Engineer: The target is a bacterial HEPN domain-containing protein: MTSEQEALIAKAERSLAAAKTLHAEKHPDFAISRLYYAMFYLAEALLLGDGLTFSRHSAVIAAFGKHFAKTARLPAEYHLFLREAQDMRNLGDYDTGATLTEADSAEQLRRADDFLQVAQRFLDDMSKR

The starting minibinder is: DEKEDVEFELGVRKILQRRKKEKLADYEAKGALNDQDRAIMQQMIADGQKEIDELELELEELQ

Computed backbone of the complex, before any changes:
Amino acid sequence: MTSEQEALIAKAERSLAAAKTLHAEKHPDFAISRLYYAMFYLAEALLLGDGLTFSRHSAVIAAFGKHFAKTARLPAEYHLFLREAQDMRNLGDYDTGATLTEADSAEQLRRADDFLQVAQRFLDDMSKR
Amino acid sequence: DEKEDVEFELGVRKILQRRKKEKLADYEAKGALNDQDRAIMQQMIADGQKEIDELELELEELQ
Repeated sequence: MTSEQEALIAKAERSLAAAKTLHAEKHPDFAISRLYYAMFYLAEALLLGDGLTFSRHSAVIAAFGKHFAKTARLPAEYHLFLREAQDMRNLGDYDTGATLTEADSAEQLRRADDFLQVAQRFLDDMSKR
Repeated sequence: DEKEDVEFELGVRKILQRRKKEKLADYEAKGALNDQDRAIMQQMIADGQKEIDELELELEELQ
């Protein structure tokens, strides 16, 4: 991995750690926001391995789908997880009540942790070449 | 190819749309959804349908 990819993975790990704390403190909307960013940084780190960078979130997410999900380089579900995380973050940005639940943040935490492990394995495998 | 890219995106958007509708129904069943949040989710579903409709038209033009 390049130093730039390592920095993105470190940001994803810090975002995941922050989300674990926010989830444990019963702040599911805040945890879900951090979990979106954790997954987003993983997508950026993966795309950087292909030499691709983008300035907009929508471009990163679309390119991740095209280059990793459409091609089956990673299981397609991680692209869906990222898009669903974006939708839940958007809902939480406007949500003034309890619509987002602790069950929601628990599931998002599981998804982000799984995606982190898969992304690290993929990038480690690319480094051995 | 451009047709395969549109087909992929269309498939993804349809799955996301179905899951958003299921999520809205789940929140409705739990009674945790106020009118404002319902409107936000309904707008997200409407936006998703517009994206699907646009991709379907694009796909027809590529055939």

Analyst: All structures and binding changes here are computed predictions, not measurements.

Engineer: Is the design with E4Y, V12M and M44W predicted to bind more strongly than the starting binder?

Analyst: No, far more weakly. Y4 rests against target K70, M12 leaves target H79 for A76 and L80, and W44 extends from target D87 to L91. Meanwhile, binder F8 also loses H79, and Y27 loses its hydrogen bond to target D104. The added bulk may unseat the first helix.

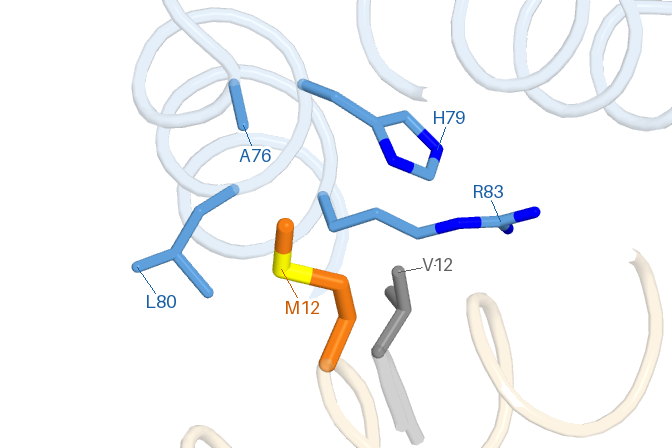
V12M near target A76, H79, L80 and R83, with the old side chain gray, the new one orange and target residues blue. These views use one predicted model apiece and draw its polar contacts as dashes; the text counts only contacts that most of the models share.

Engineer: Say whether L16F, Q36R and I40M raise predicted binding.

Analyst: They don't; they lower it sharply. F16 adds target D87 to the leucine's contacts, R36 hydrogen-bonds to the backbone of target Y94, and M40 reaches target N90. Yet binder F8 comes off target H79, and D37 no longer packs against target T99. The new contacts may come at the expense of overall fit.

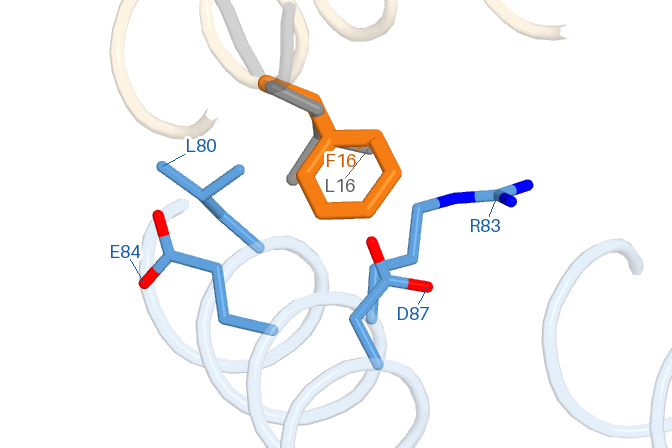
L16F beside target L80, R83, E84 and D87.

Engineer: How would D5V, R19S and Y27D change engagement with the target?

Analyst: They greatly weaken predicted engagement, leaving no reliable binding position to inspect. In the baseline, still the starting design, D5 forms salt bridges with target K66 and K70, R19 pairs with target E84, and Y27 lies against target T99 and D104. Losing all these, and perhaps placing an acid near D104, could explain it.

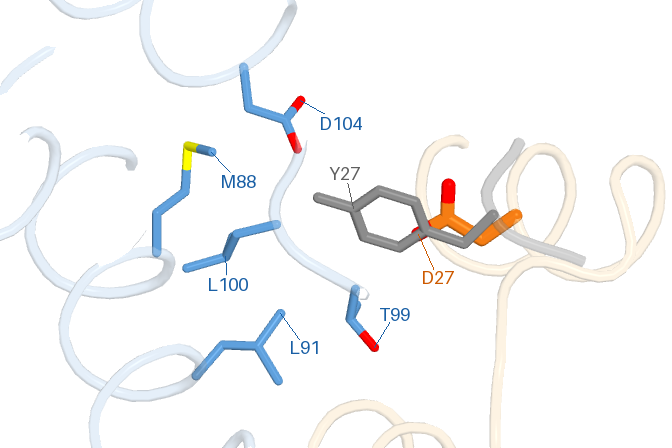
Y27D laid onto the earlier design's pose, near target M88, L91, T99, L100 and D104.

Engineer: Are E4K, V12F and L33F likely to make the binder stickier?

Analyst: No, likely much less sticky. K4 finds no stable partner, F33 touches target T99 as leucine does, and F12 spreads from target H79 to L80 and R83. Binder F8 loses target G65 and H79, and D5 loses target K66, suggesting that the larger ring at 12 displaces its neighbors.

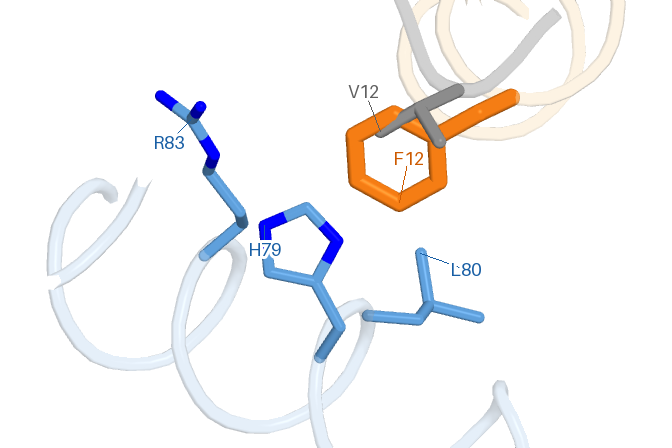
V12F against target H79, L80 and R83.

Engineer: Does the design with F8L, E9K and R19E show enhanced predicted affinity?

Analyst: No, greatly diminished, and its placement is too uncertain to assign contacts. The baseline's F8 lies across target G65, A69, K70 and H79, which leucine may cover less well. The two charge reversals probably turn salt bridges with target R83 and E84 into repulsions.

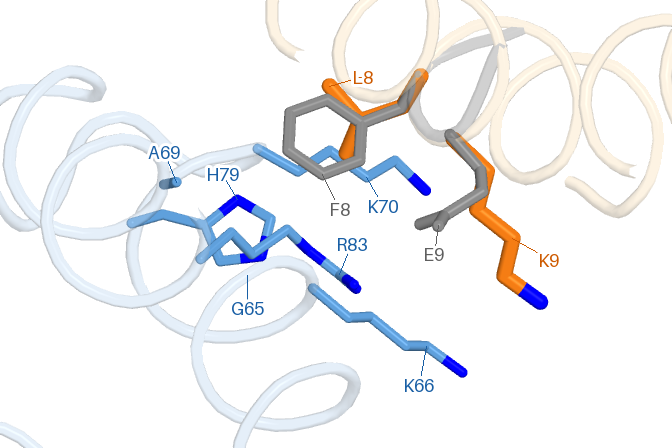
F8L and E9K laid onto the earlier design's pose, near target G65, K66, A69, K70, H79 and R83.

Engineer: Is the E4S, R19M and K23R design a stronger binder than the baseline?

Analyst: No, it is predicted to be about equivalent, so the baseline stays. S4 hydrogen-bonds to target K70. M19 touches target E84 without a salt bridge, while R23 switches from target D104 to pair with E84 and rest on M88. Binder K20 loses its bridge to target D87, so gains and losses may cancel.

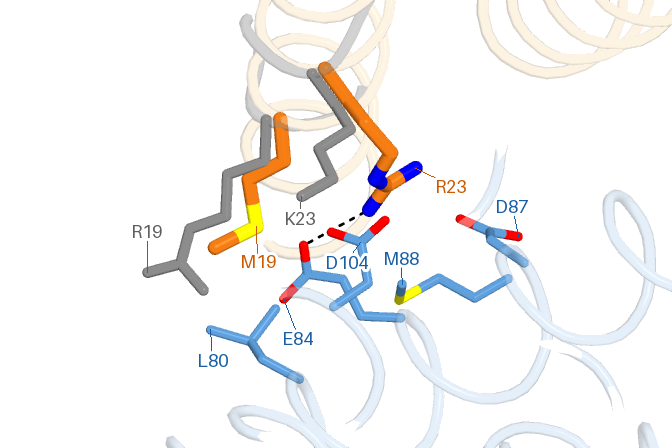
K23R and R19M among target L80, E84, D87, M88 and D104.

Engineer: Say whether K20R, K23R and I40V raise binding.

Analyst: They do in the prediction, and this becomes the baseline. R20 preserves the salt bridge to target D87, R23 again takes up target E84 and M88, and V40 keeps isoleucine's contacts with target L91 and Y94. Arginine's broad charged tip may suit this acidic patch, though no single mutation can be credited.

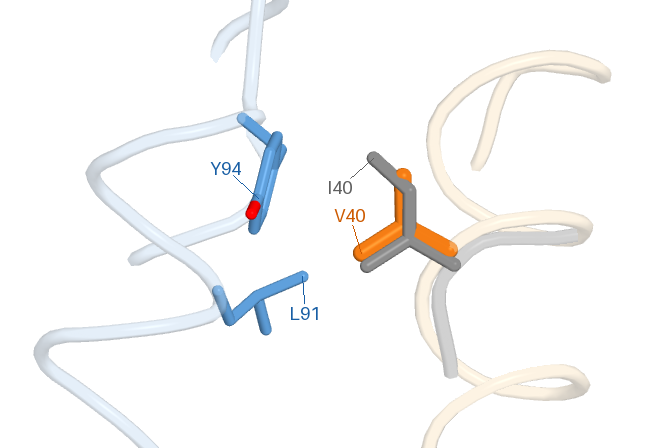
I40V next to target L91 and Y94.

Engineer: How would N34T, D37G and M44Q change engagement?

Analyst: They strengthen predicted engagement, and all three join the baseline. Where N34 only grazes the target's loop, T34 hydrogen-bonds to D95 and T99 and sits against G97. G37 gives up the aspartate's hydrogen bond to target T99 but removes a negative charge beside target D95. Q44 keeps methionine's contact with target D87, adding hydrogen bonds to its backbone and to N90. Less repulsion and better polar pairing plausibly act together.

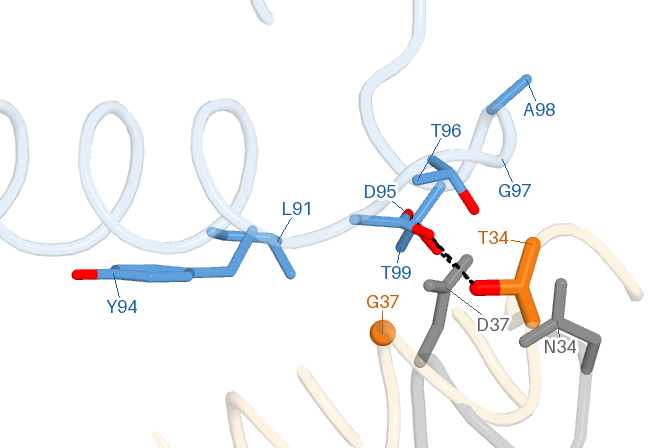
D37G and N34T along target L91, Y94, D95, T96, G97, A98 and T99.

Engineer: Are F8W, A32V and Q36T likely to make the binder stickier?

Analyst: No, likely unchanged. W8 covers the same target patch as phenylalanine. V32 adds a backbone hydrogen bond to target T99, and T36 bonds to target D95 as well as glutamine's partner, T96. Binder D5 loses target K66, which may offset those additions.

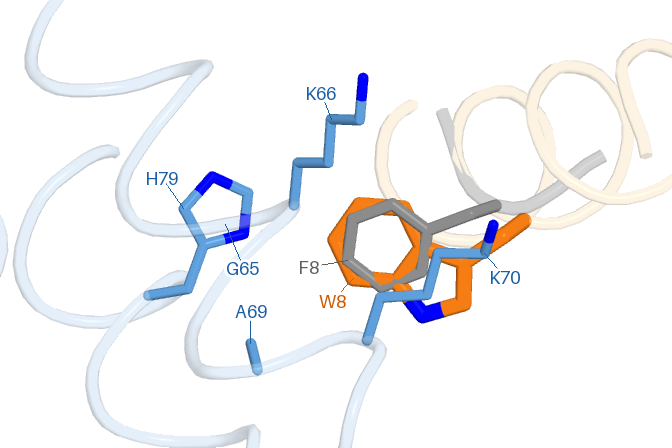
F8W over target G65, K66, A69, K70 and H79.

Engineer: Does the E4Y, R23V and T34P design show enhanced affinity?

Analyst: No, predicted affinity is diminished. Y4 leans on target K70, and V23 loses what is by now only a faint contact with target E84 and M88. P34 touches target G97 and T99, but without threonine's hydroxyl or backbone NH it makes none of its hydrogen bonds. That may contribute, as may binder F8 slipping off target H79.

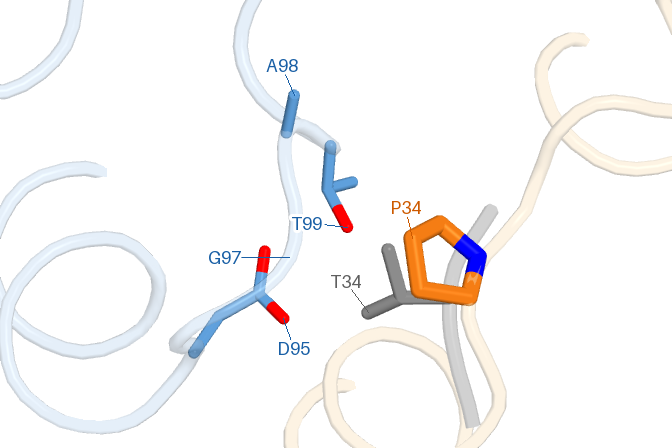
T34P beside target D95, G97, A98 and T99.

Engineer: Is the R13D, L16Y and L33Y design a stronger binder than the baseline?

Analyst: No, it is predicted to be much weaker. D13 turns a like-charge encounter with target R83 into a salt bridge, Y16 adds hydrogen bonds around target R83, E84 and D87, and Y33 only brushes target T99. However, binder F8 and V12 both lose target H79. As with L16F, a ring at 16 may shift the helix.

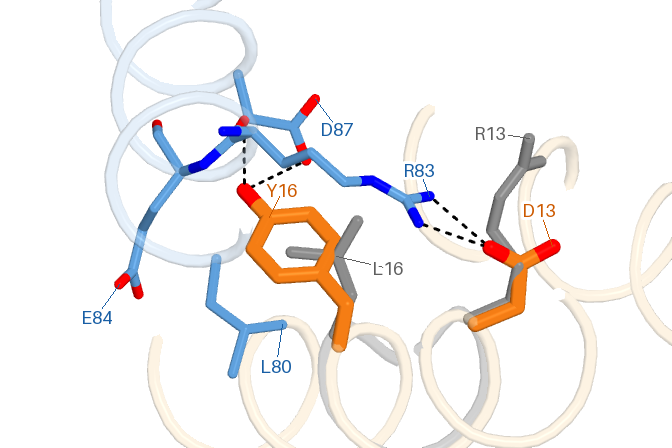
L16Y and R13D near target L80, R83, E84 and D87.

Engineer: Say whether A32V, T34D and Q42E raise predicted binding.

Analyst: They don't; binding is flat. V32 gains contacts with target T99 and T101, while position 42 stays off the interface. D34 trades threonine's hydrogen bonds for one to the backbone of target G97 and sits near the like-charged D95. Valine may compensate, but T34 does not appear indispensable.

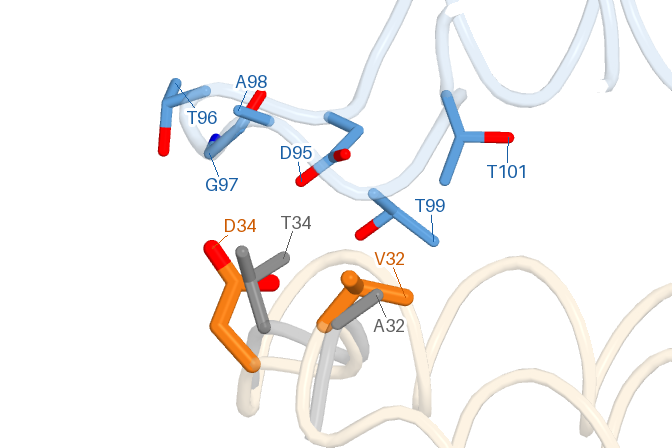
T34D and A32V along target D95, T96, G97, A98, T99 and T101.

Engineer: How would D5E, F8W and Q36V change engagement?

Analyst: They leave predicted engagement about the same. E5 keeps the salt bridge to target K66 but not K70, and V36 swaps hydrogen bonds to target T96 for contact with D95. W8 again retains phenylalanine's partners, suggesting that either ring fits.

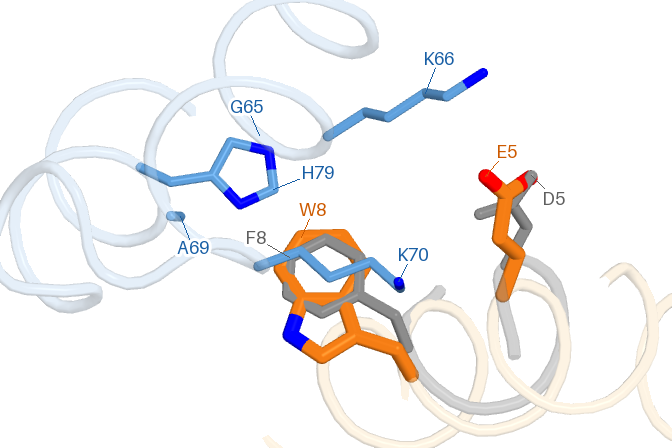
F8W and D5E near target G65, K66, A69, K70 and H79.

Engineer: Are R13E, R19W and E51A likely to make the binder stickier?

Analyst: No, likely unchanged. E13 pairs with target R83, though binder R20 now lies near that same positive charge. W19 exchanges arginine's salt bridge for packing on target E84, D87 and M88, and position 51 has no lasting contact. As with R19M, a sizable uncharged side chain seems tolerated.

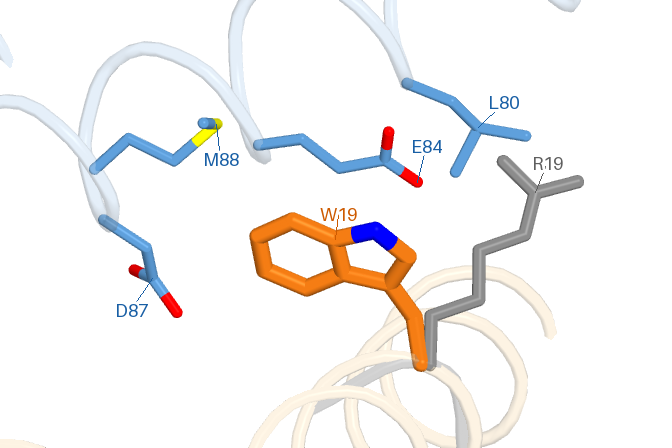
R19W against target L80, E84, D87 and M88.

Engineer: Does the R13Q, R20Y and Q44D design show enhanced affinity?

Analyst: No, predicted affinity is diminished. Q13 removes a like charge near target R83, but Y20 only rests against target D87, without the salt bridge. D44 loses glutamine's hydrogen bonds to target D87 and N90. Removing a positive charge and adding a negative one probably suits D87 poorly.

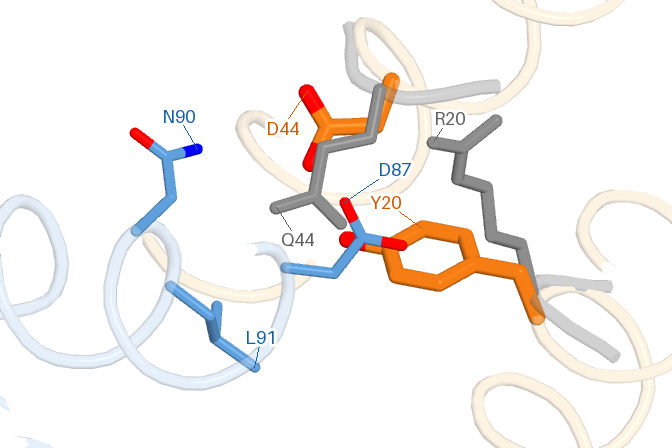
Q44D and R20Y around target D87, N90 and L91.

Engineer: Is the F8T, L33N and T34L design a stronger binder than the baseline?

Analyst: No, it is predicted to be far weaker. None of the new residues holds a stable contact, so both F8's packing and T34's hydrogen bonds disappear. Binder D5, V12 and Y27 also lose interactions, suggesting that both ends of the first helix loosen.

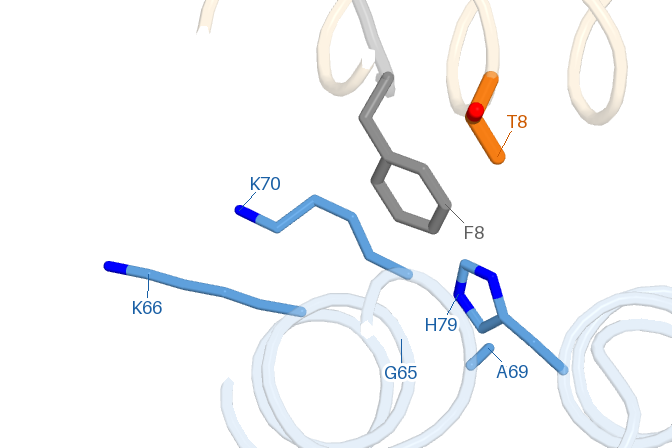
F8T facing target G65, K66, A69, K70 and H79.

Engineer: Which design is best overall?

Analyst: The one carrying K20R, K23R, N34T, D37G, I40V and M44Q. It is predicted to bind far better than the start, with a confidently modelled interface. Its sequence is: DEKEDVEFELGVRKILQRRRKERLADYEAKGALTDQGRAVMQQQIADGQKEIDELELELEELQ

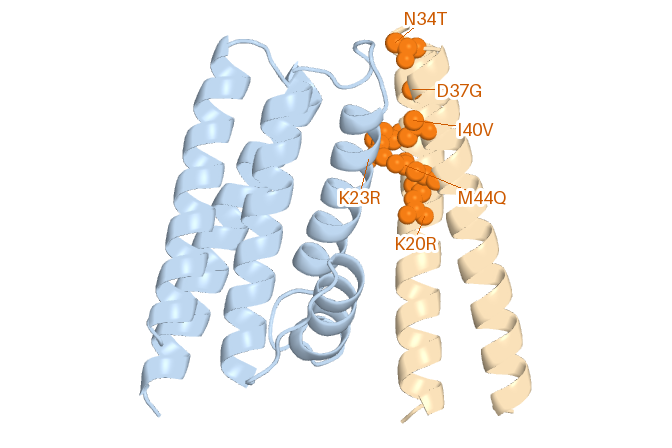
The whole final complex, with the target pale blue, the binder pale orange and side chains that differ from the start as orange spheres.

Engineer: What does this target want from a binder?

Analyst: Since mutations come in groups, preferences at single positions are inferences. On the first helix, the predictions favor an aromatic ring at 8 against target G65, A69, K70 and H79, with modest aliphatic residues at 12 and 16. They favor acids at 5 and 9 facing target K66, K70 and R83, arginine at 20 for target D87, and tyrosine at 27 against target T99 and D104. Position 19 accepts arginine, methionine or tryptophan.

Further along, they favor a hydrogen-bonding residue such as threonine at 34, glycine rather than aspartate at 37 beside target D95, valine and methionine at 40 and 41 against target L91, and glutamine at 44 for target D87 and N90.

They disfavor shrinking position 8, enlarging 12 or 16, and placing acids at 19, 27 or 44 near the target's own. Above all, they disfavor extra contacts that come with F8 losing target H79, since every such design is predicted to bind more weakly.